The target was the quinol monooxygenase YgiN from Acidaminobacter.

Target sequence: MIKVVSKNQVPTENIEAFKALAAKMVEETVKEDGCIDYALFEDESNPNVLVFVETWESKAHLEAHFQAPHFKLYVPQMGELRTDKELSILKTV

Starting nanobody (VHH), numbered sequentially along the chain: DVQLQESGGGLVQAGGSLRLSCAASGSISSFVAMGWWRQAPGKEREFVARIQRTGTTTLADSVKGRFTISIDSAENTLALQMNRLKPEDTAVYYCFAALDRKYWGQGTQVTVSS

In silico complex, binder last:
């Protein structure tokens, strides 16, 4: 099991557009074989921080996700809307 | 350990309807999501539908407008209403529940005759 946390700094004017792309990304990603959970969250105190929290069956499934058509379609567009991204790929302790 | 049991499969003519049910050994409100995958003979398994604890649903494009996924809280069951069935819907249907991993049922056969 692999956990992924992707924190995105999104300017106020881009929040609606970022959330719309993220919704499309979630819809396609939850159809992937190795996806246990995939969702977008907003920081409770800061609406400009949008966080993907993901659970994957294995690292190999996560790597396949990076090659998925919806990843290649939507992730670059979300990249244009954010100013920063912090990615953590986590294993169980 | 989570146990899932599918029921409601069978033989139906094209254009007909079936309702699949999935019973869970624990409260289904504890899962992050539940859903259905299917596998036709000689094919890879494919996603059918998913419902999140929040009620948000996702359906495969091939079943949108024909299938509805729901949770029956009173019965503690997941359901898949399948309408306007086609021969290409013929498969073994597997229920899943997502928590720390995906838990799977043993499957129920759906056969759609022309």
């Amino acid at each position: 099991m692999i956990k992924v946390v992707s924190k995105n700094q999104v300017p106020t004017e881009n929040i609606e557009a970022f959330k719309a792309l993220a919704a499309k990304m979630v819809e396609e990603t939850v159809k992937e074989d190795g996806c246990i959970d995939y969702a977008l969250f907003e920081d409770e105190s800061n609406p400009n921080v949008l966080v993907f929290v993901e659970t994957w069956e294995s690292k190999a499934h996560l790597e396949a996700h990076f090659q998925a058509p919806h990843f290649k379609l939507y992730v670059p567009q979300m990249g244009e809307l954010r100013t920063d991204k912090e990615l953590s790929i986590l294993k169980t302790v | 350990d989570v146990q899932l049991q599918e029921s409601g499969g069978g033989l139906v003519q094209a254009g007909g309807s079936l309702r699949l049910s999935c019973a869970a050994s624990g409260s289904i409100s504890s899962f992050v999501a539940m859903g259905w995958w299917r596998q036709a003979p000689g094919k890879e398994r494919e996603f059918v539908a998913r419902i999140q604890r929040t009620g948000t649903t996702t359906l495969a494009d091939s079943v949108k407008g024909r299938f509805t996924i729901s949770i029956d809280s009173a019965e503690n069951t997941l359901a898949l209403q399948m309408n306007r069935l086609k021969p290409e819907d013929t498969a073994v249907y597997y229920c899943f529940a997502a928590l720390d991993r995906k838990y799977w049922g043993q499957g129920t056969q759906v056969t759609v005759s022309s």

All structures and binding effects here were computed rather than measured, so experiments might show something different.

## Variant 1: V32R

In comparison to the starting design, the binder carrying V32R showed a predicted loss of affinity. In CDR1, V32 had rested against target D37, and arginine replaced that contact with a salt bridge. Pairing opposite charges looks attractive, but both must shed water to meet, which may have offset the gain. The starting design remained the current lead.

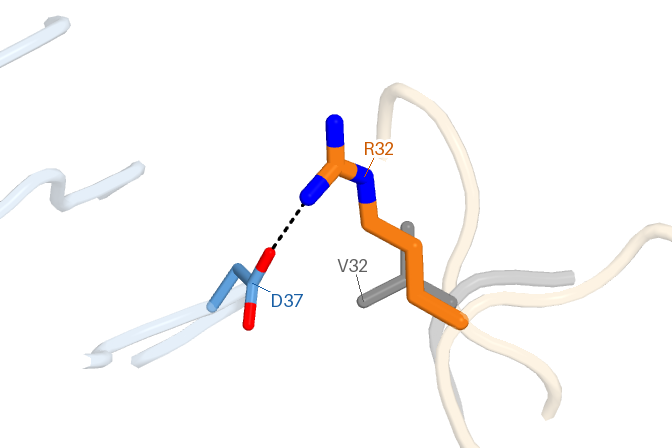
V32R beside target D37, with the old side chain in gray, the new one in orange and target residues in blue. In every panel, a dashed line is a polar contact in that particular model; only those that persist from model to model count as bonds in the text.

## Variant 2: R50L + A98P

R50L + A98P greatly weakened predicted binding, and the binder could not be placed reliably. R50, in CDR2, had lain against target V30, hydrogen-bonded to the backbone of target I36 and formed a salt bridge with target D37. Leucine can supply neither polar interaction. A98 had only grazed target I36, but proline could also have distorted CDR3.

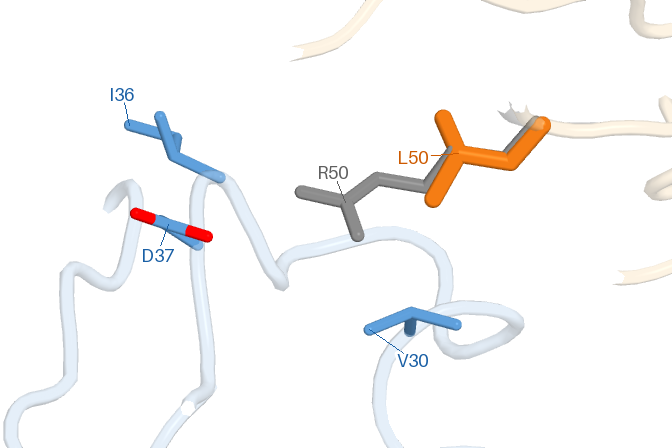
R50L laid onto the earlier design's pose, with target V30, I36 and D37.

## Variant 3: V32I + R50G

With V32I + R50G in place, the target was predicted to be engaged far worse than by the current lead, and no dependable binding mode emerged. Isoleucine slightly enlarged the side chain facing target D37, while glycine removed the arginine altogether. Losing R50 was the likelier cause, although neither mutation was tested alone.

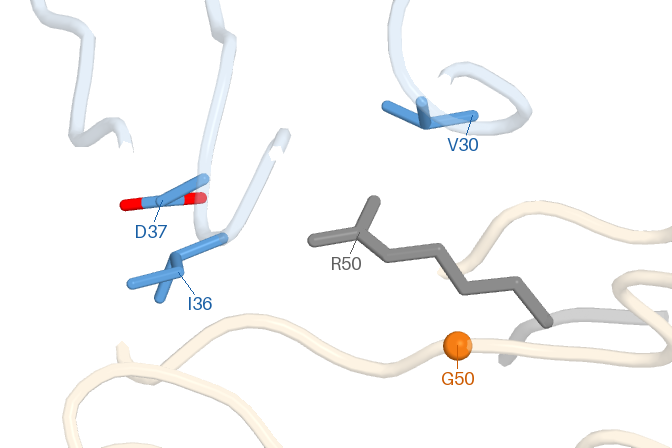
R50G with target V30, I36 and D37.

## Variant 4: V32R + T58V

Relative to the current lead, the binder carrying V32R + T58V showed a gain in predicted affinity. R32 now both leaned on target D37 and paired with its charge. In CDR2, V58 met the same target helix residues as threonine had: E27, V30 and K31.

This design differed from variant 1 only by T58V, which accounted for the turnaround. Valine has threonine's shape with a methyl replacing the hydroxyl, and probably better suited target V30 and the hydrocarbon stems of its charged neighbors. Both mutations were carried forward.

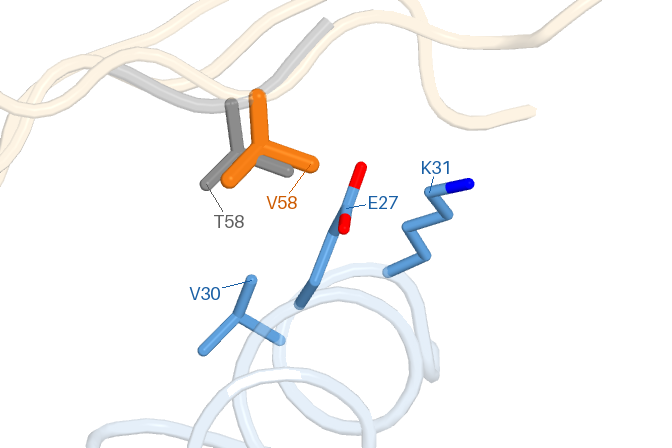
T58V with target E27, V30 and K31.

## Variant 5: V58R + K102W

V58R + K102W sharply weakened modelled binding and left the binder's position uncertain. Arginine put a long, charged side chain where valine had fitted against the helix, close to the positive target K31. In CDR3, tryptophan removed the lysine that had hydrogen-bonded to the backbone of target D33 and C35. Either change could have been responsible.

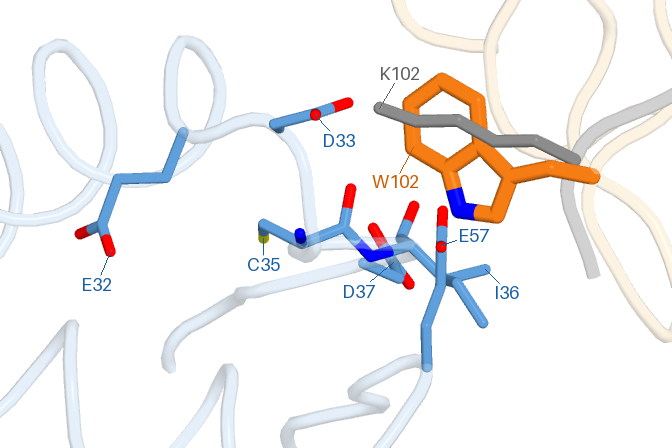
K102W laid onto the earlier design's pose, with target D33, C35, I36 and nearby residues.

## Variant 6: R50K + L99P

With R50K + L99P in place, modelled engagement was much poorer than for the current lead. K50 still touched target V30 and hydrogen-bonded to the backbone of target V30, C35 and I36, but the salt bridge to target D37 was gone. In CDR3, P99 lost leucine's faint contact with target I36.

The interface also shifted: binder R32 approached the like charge of target K3, and binder W37 left target E32. Keeping a positive charge at position 50 did not preserve the arrangement, though the proline may have contributed.

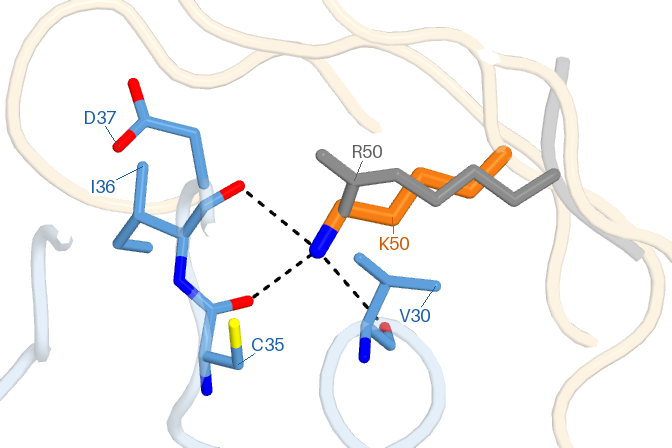
R50K with target V30, C35, I36 and D37.

## Variant 7: I28V + R53V

Compared with the current lead, the binder carrying I28V + R53V gained predicted affinity. Neither position 28 in CDR1 nor position 53 in CDR2 touched the target consistently, before or after, so the contacts did not explain the result. An indirect effect on loop shape was possible. The pair was carried forward, with no way to divide the credit.

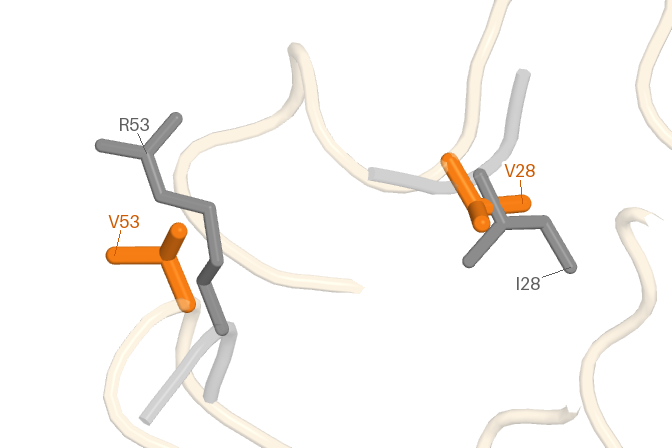
I28V and R53V, with no target residue close enough to be drawn.

## Variant 8: V58T

V58T greatly weakened predicted binding. The restored threonine still met target E27, V30 and K31, while binder A98 lost a contact with target I36. This single reversal supported the reading of variant 4: touching the same residues does not make two side chains equivalent, and a hydroxyl was probably costly against this largely nonpolar patch.

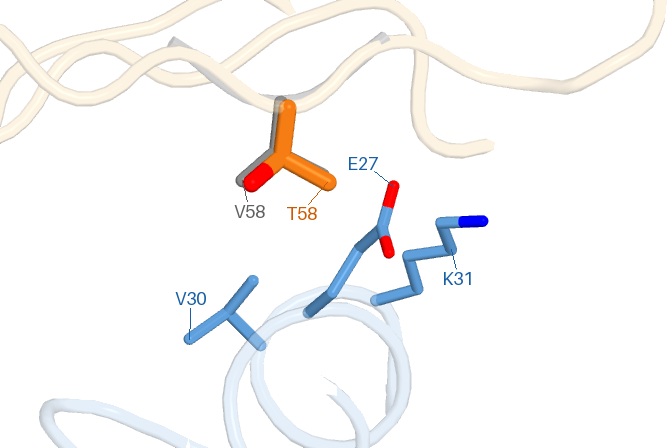
V58T with target E27, V30 and K31.

## Variant 9: V58L + K102R

With V58L + K102R in place, the target was engaged far worse in the prediction than by the current lead. Leucine kept contact with target E27 but lost V30 and K31, suggesting that position 58 needed valine's compact shape as well as its hydrophobicity. R102 stayed against target I36 and traded lysine's backbone hydrogen bonds for a salt bridge with target E57. The two effects could not be separated.

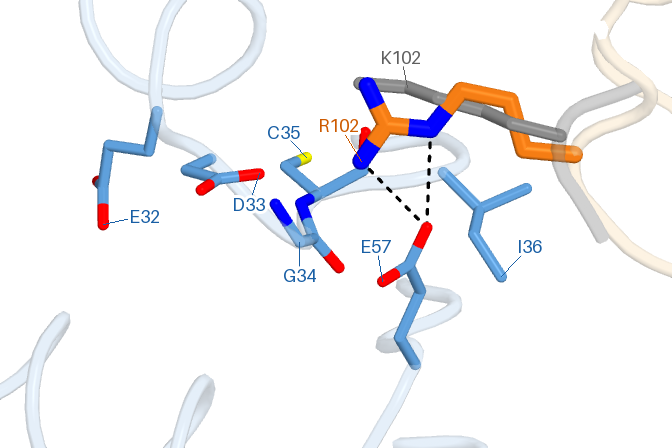
K102R with target D33, C35, I36, E57 and nearby residues.

## Variant 10: L59Y

In comparison to the current lead, the binder carrying L59Y showed about the same predicted affinity. Leucine and tyrosine at this CDR2 position both only brushed target K31. Despite being next in sequence to the sensitive V58, the larger ring apparently had little to gain or disturb. The mutation was not kept.

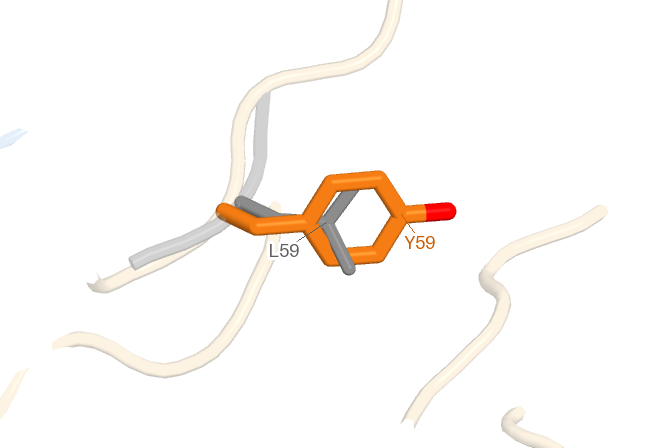
L59Y, with no target residue close enough to be drawn.

## Variant 11: R101K

R101K left predicted binding essentially unchanged. Both side chains made only glancing contact with target I36 from CDR3. The swap preserved the charge, and arginine had no salt bridge to the target to lose, which probably explained the tolerance. The current lead retained R101.

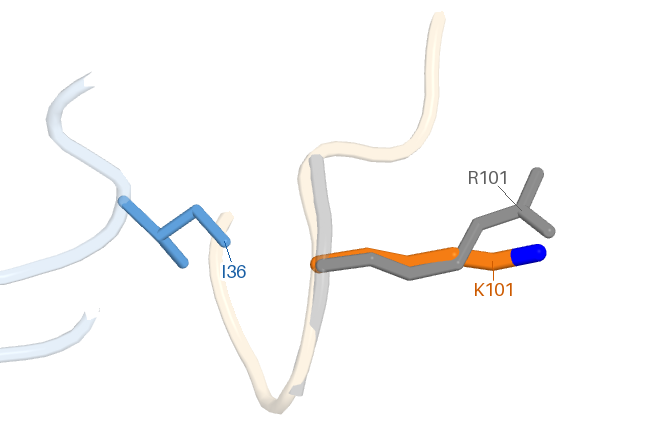
R101K with target I36.

## Variant 12: R32P + V58T

With R32P + V58T in place, predicted engagement fell far below that of the current lead, and no reliable pose was found. V58T had already been damaging alone. Proline additionally removed the side chain paired with target D37 and may have constrained CDR1, but its share of the loss was unknown.

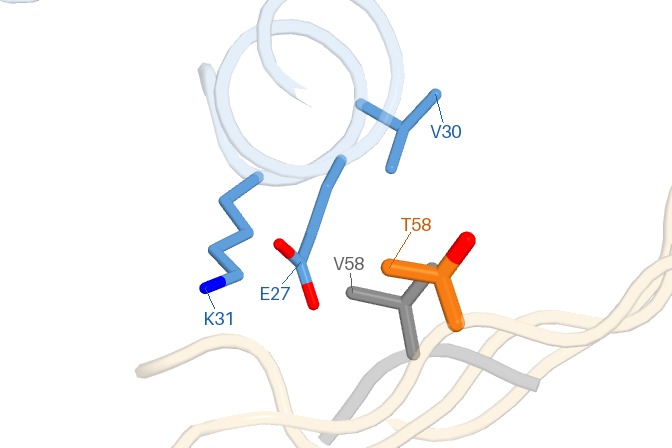
V58T with target E27, V30 and K31.

## Variant 13: K102G

Against the current lead, the binder carrying K102G showed higher predicted affinity. Glycine gave up lysine's hydrogen bonds to the backbone of target D33 and C35 and kept only a trace of its contact with target I36. Meanwhile, F96 in CDR3 settled against that isoleucine.

Removing the long side chain may have freed the loop to make a better hydrophobic contact, worth more than the hydrogen bonds it replaced. K102G was carried forward.

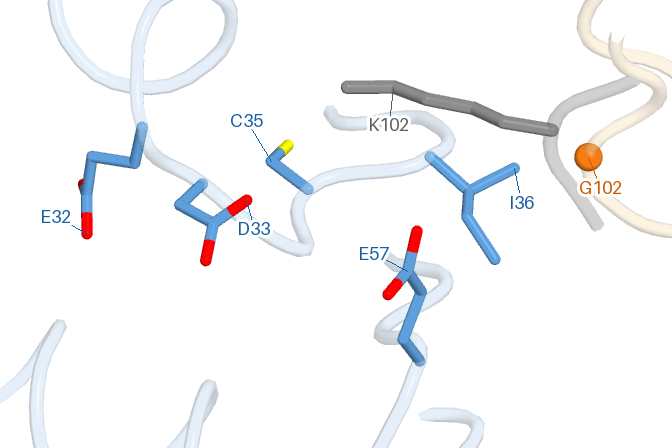
K102G with target D33, C35, I36 and nearby residues.

## Variant 14: R32G + F96Y

R32G + F96Y weakened computed binding by a wide margin. Glycine lost the salt bridge and hardly reached target D37, while tyrosine only skimmed target I36, where phenylalanine had made firm contact. The added hydroxyl may have suited that nonpolar neighbor poorly. Binder A98 picked up a contact with target D37, but this did not make up for the paired mutations.

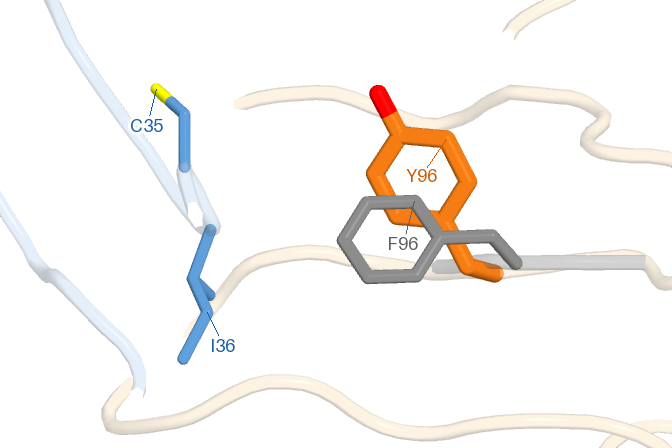
F96Y with target C35 and I36.

## Variant 15: R32E

With R32E in place, the target was predicted to be engaged far worse than by the current lead, with no settled binding mode. The mutation put a negative charge where arginine had paired with the negative target D37. Turning attraction into repulsion was the natural explanation.

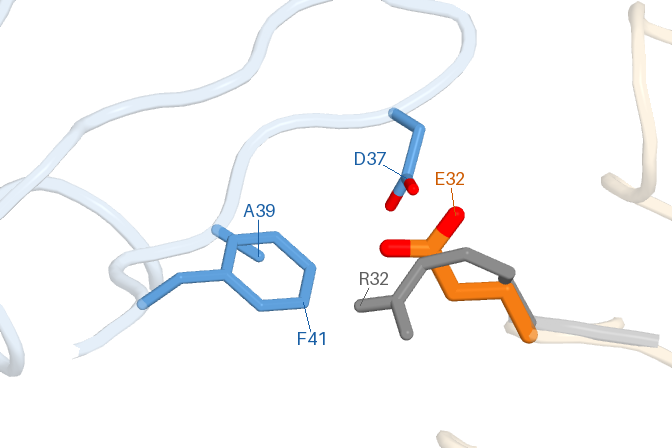
R32E laid onto the earlier design's pose, with target D37, A39 and F41.

## Variant 16: R50G + G102L

Relative to the current lead, the binder carrying R50G + G102L showed a large predicted loss of affinity and could not be positioned with confidence. Glycine again stripped away R50's contacts with target V30, I36 and D37. Leucine returned bulk to position 102, where removing it had helped, so both changes were plausible causes.

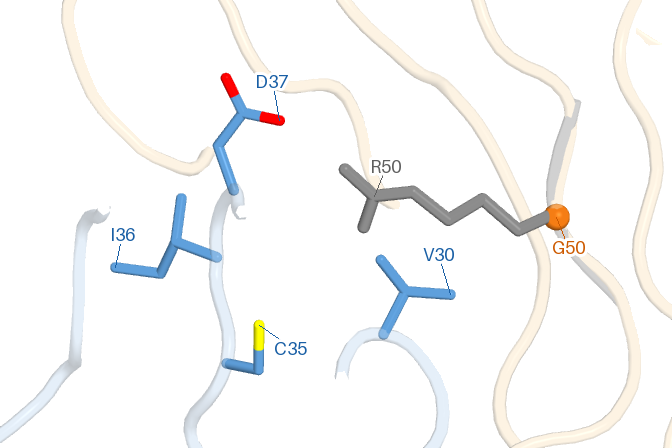
R50G laid onto the earlier design's pose, with target V30, C35, I36 and D37.

## Variant 17: R32I

R32I severely weakened predicted binding and gave no trustworthy pose. Isoleucine could neither pair with target D37 nor repel it, so losing arginine was harmful even without a charge reversal. Yet the similar valine had outperformed arginine at the start. The value of R32 therefore seemed to depend on the rest of the binder.

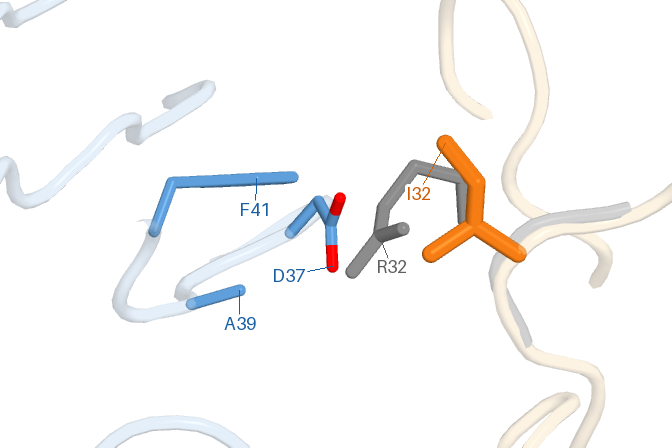
R32I laid onto the earlier design's pose, with target D37, A39 and F41.

## Variant 18: R32T + R50P

With R32T + R50P in place, modelled engagement was far poorer than for the current lead, and the binder's placement was unresolved. Both arginines that had paired with target D37 were gone. Threonine is short and uncharged, and proline cannot donate a hydrogen bond to the backbone of target I36.

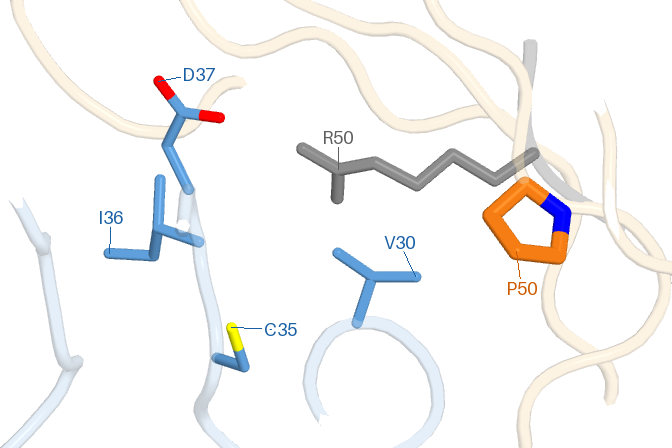
R50P laid onto the earlier design's pose, with target V30, C35, I36 and D37.

## Variant 19: L59D + G102D

In comparison to the current lead, the binder carrying L59D + G102D showed a steep drop in predicted affinity, without a reliable pose. Both original residues had been marginal contacts, L59 with target K31 and G102 with target I36. Aspartate at position 102 may have been repelled by the nearby target E57, though L59D could also have contributed.

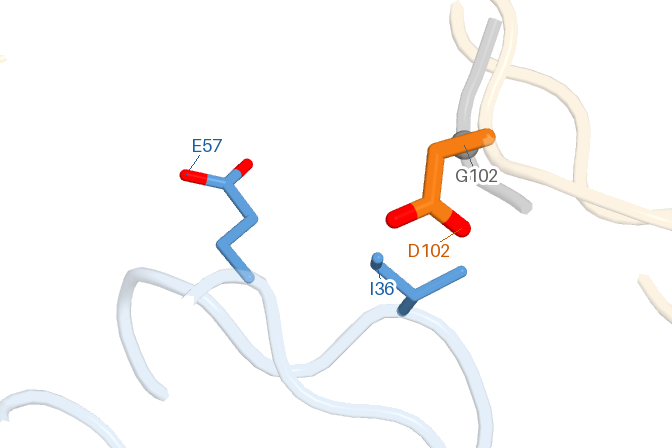
G102D laid onto the earlier design's pose, with target I36 and E57.

## The final design

The best design was variant 13, carrying I28V + V32R + R53V + T58V + K102G. It was predicted to bind far better than the starting nanobody, with a confidently modelled interface.

Final sequence: DVQLQESGGGLVQAGGSLRLSCAASGSVSSFRAMGWWRQAPGKEREFVARIQVTGTTVLADSVKGRFTISIDSAENTLALQMNRLKPEDTAVYYCFAALDRGYWGQGTQVTVSS

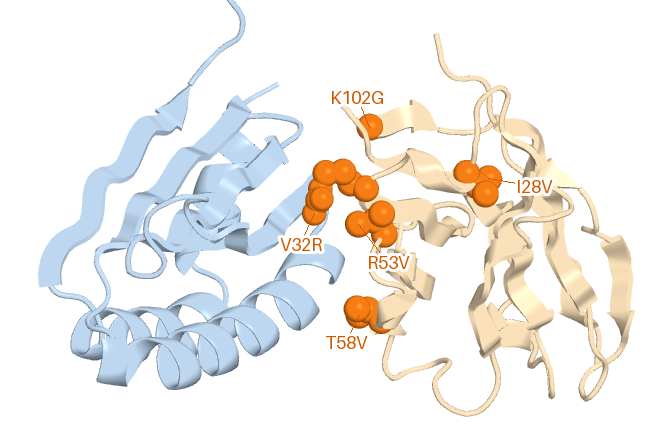
The whole final complex, with the target in pale blue, the binder in pale orange and side chains that differ from the start as orange spheres.

## What this target wants

The predictions favored arginines at binder positions 32 and 50, both paired with target D37, with R50 also reaching target V30 and the I36 backbone. R32 paid off only in designs that also had V58. Every replacement of R50 fared badly, though each came with another mutation.

They also favored nonpolar contacts of the right shape: a compact valine at binder position 58 against target E27, V30 and K31, and binder F96 and A98 against target I36, helped by glycine at position 102.

Several unmutated binder residues completed the modelled interface. In the framework, W37 lay against target E32 and D33, R45 paired with target D33 and E57, and F47 met target K31. In CDR3, D100 made a backbone hydrogen bond with target K3. Binder positions 59 and 101 tolerated tyrosine and lysine respectively, while V28 and V53 helped as a pair without steady target contact.

The predictions argued against acidic or hydrophobic replacements for R32 and against a hydroxyl at position 58. Less certainly, because those mutations came in pairs, they disfavored longer side chains at 58, tyrosine at 96, bulk or negative charge at 102, and new prolines in the binding loops.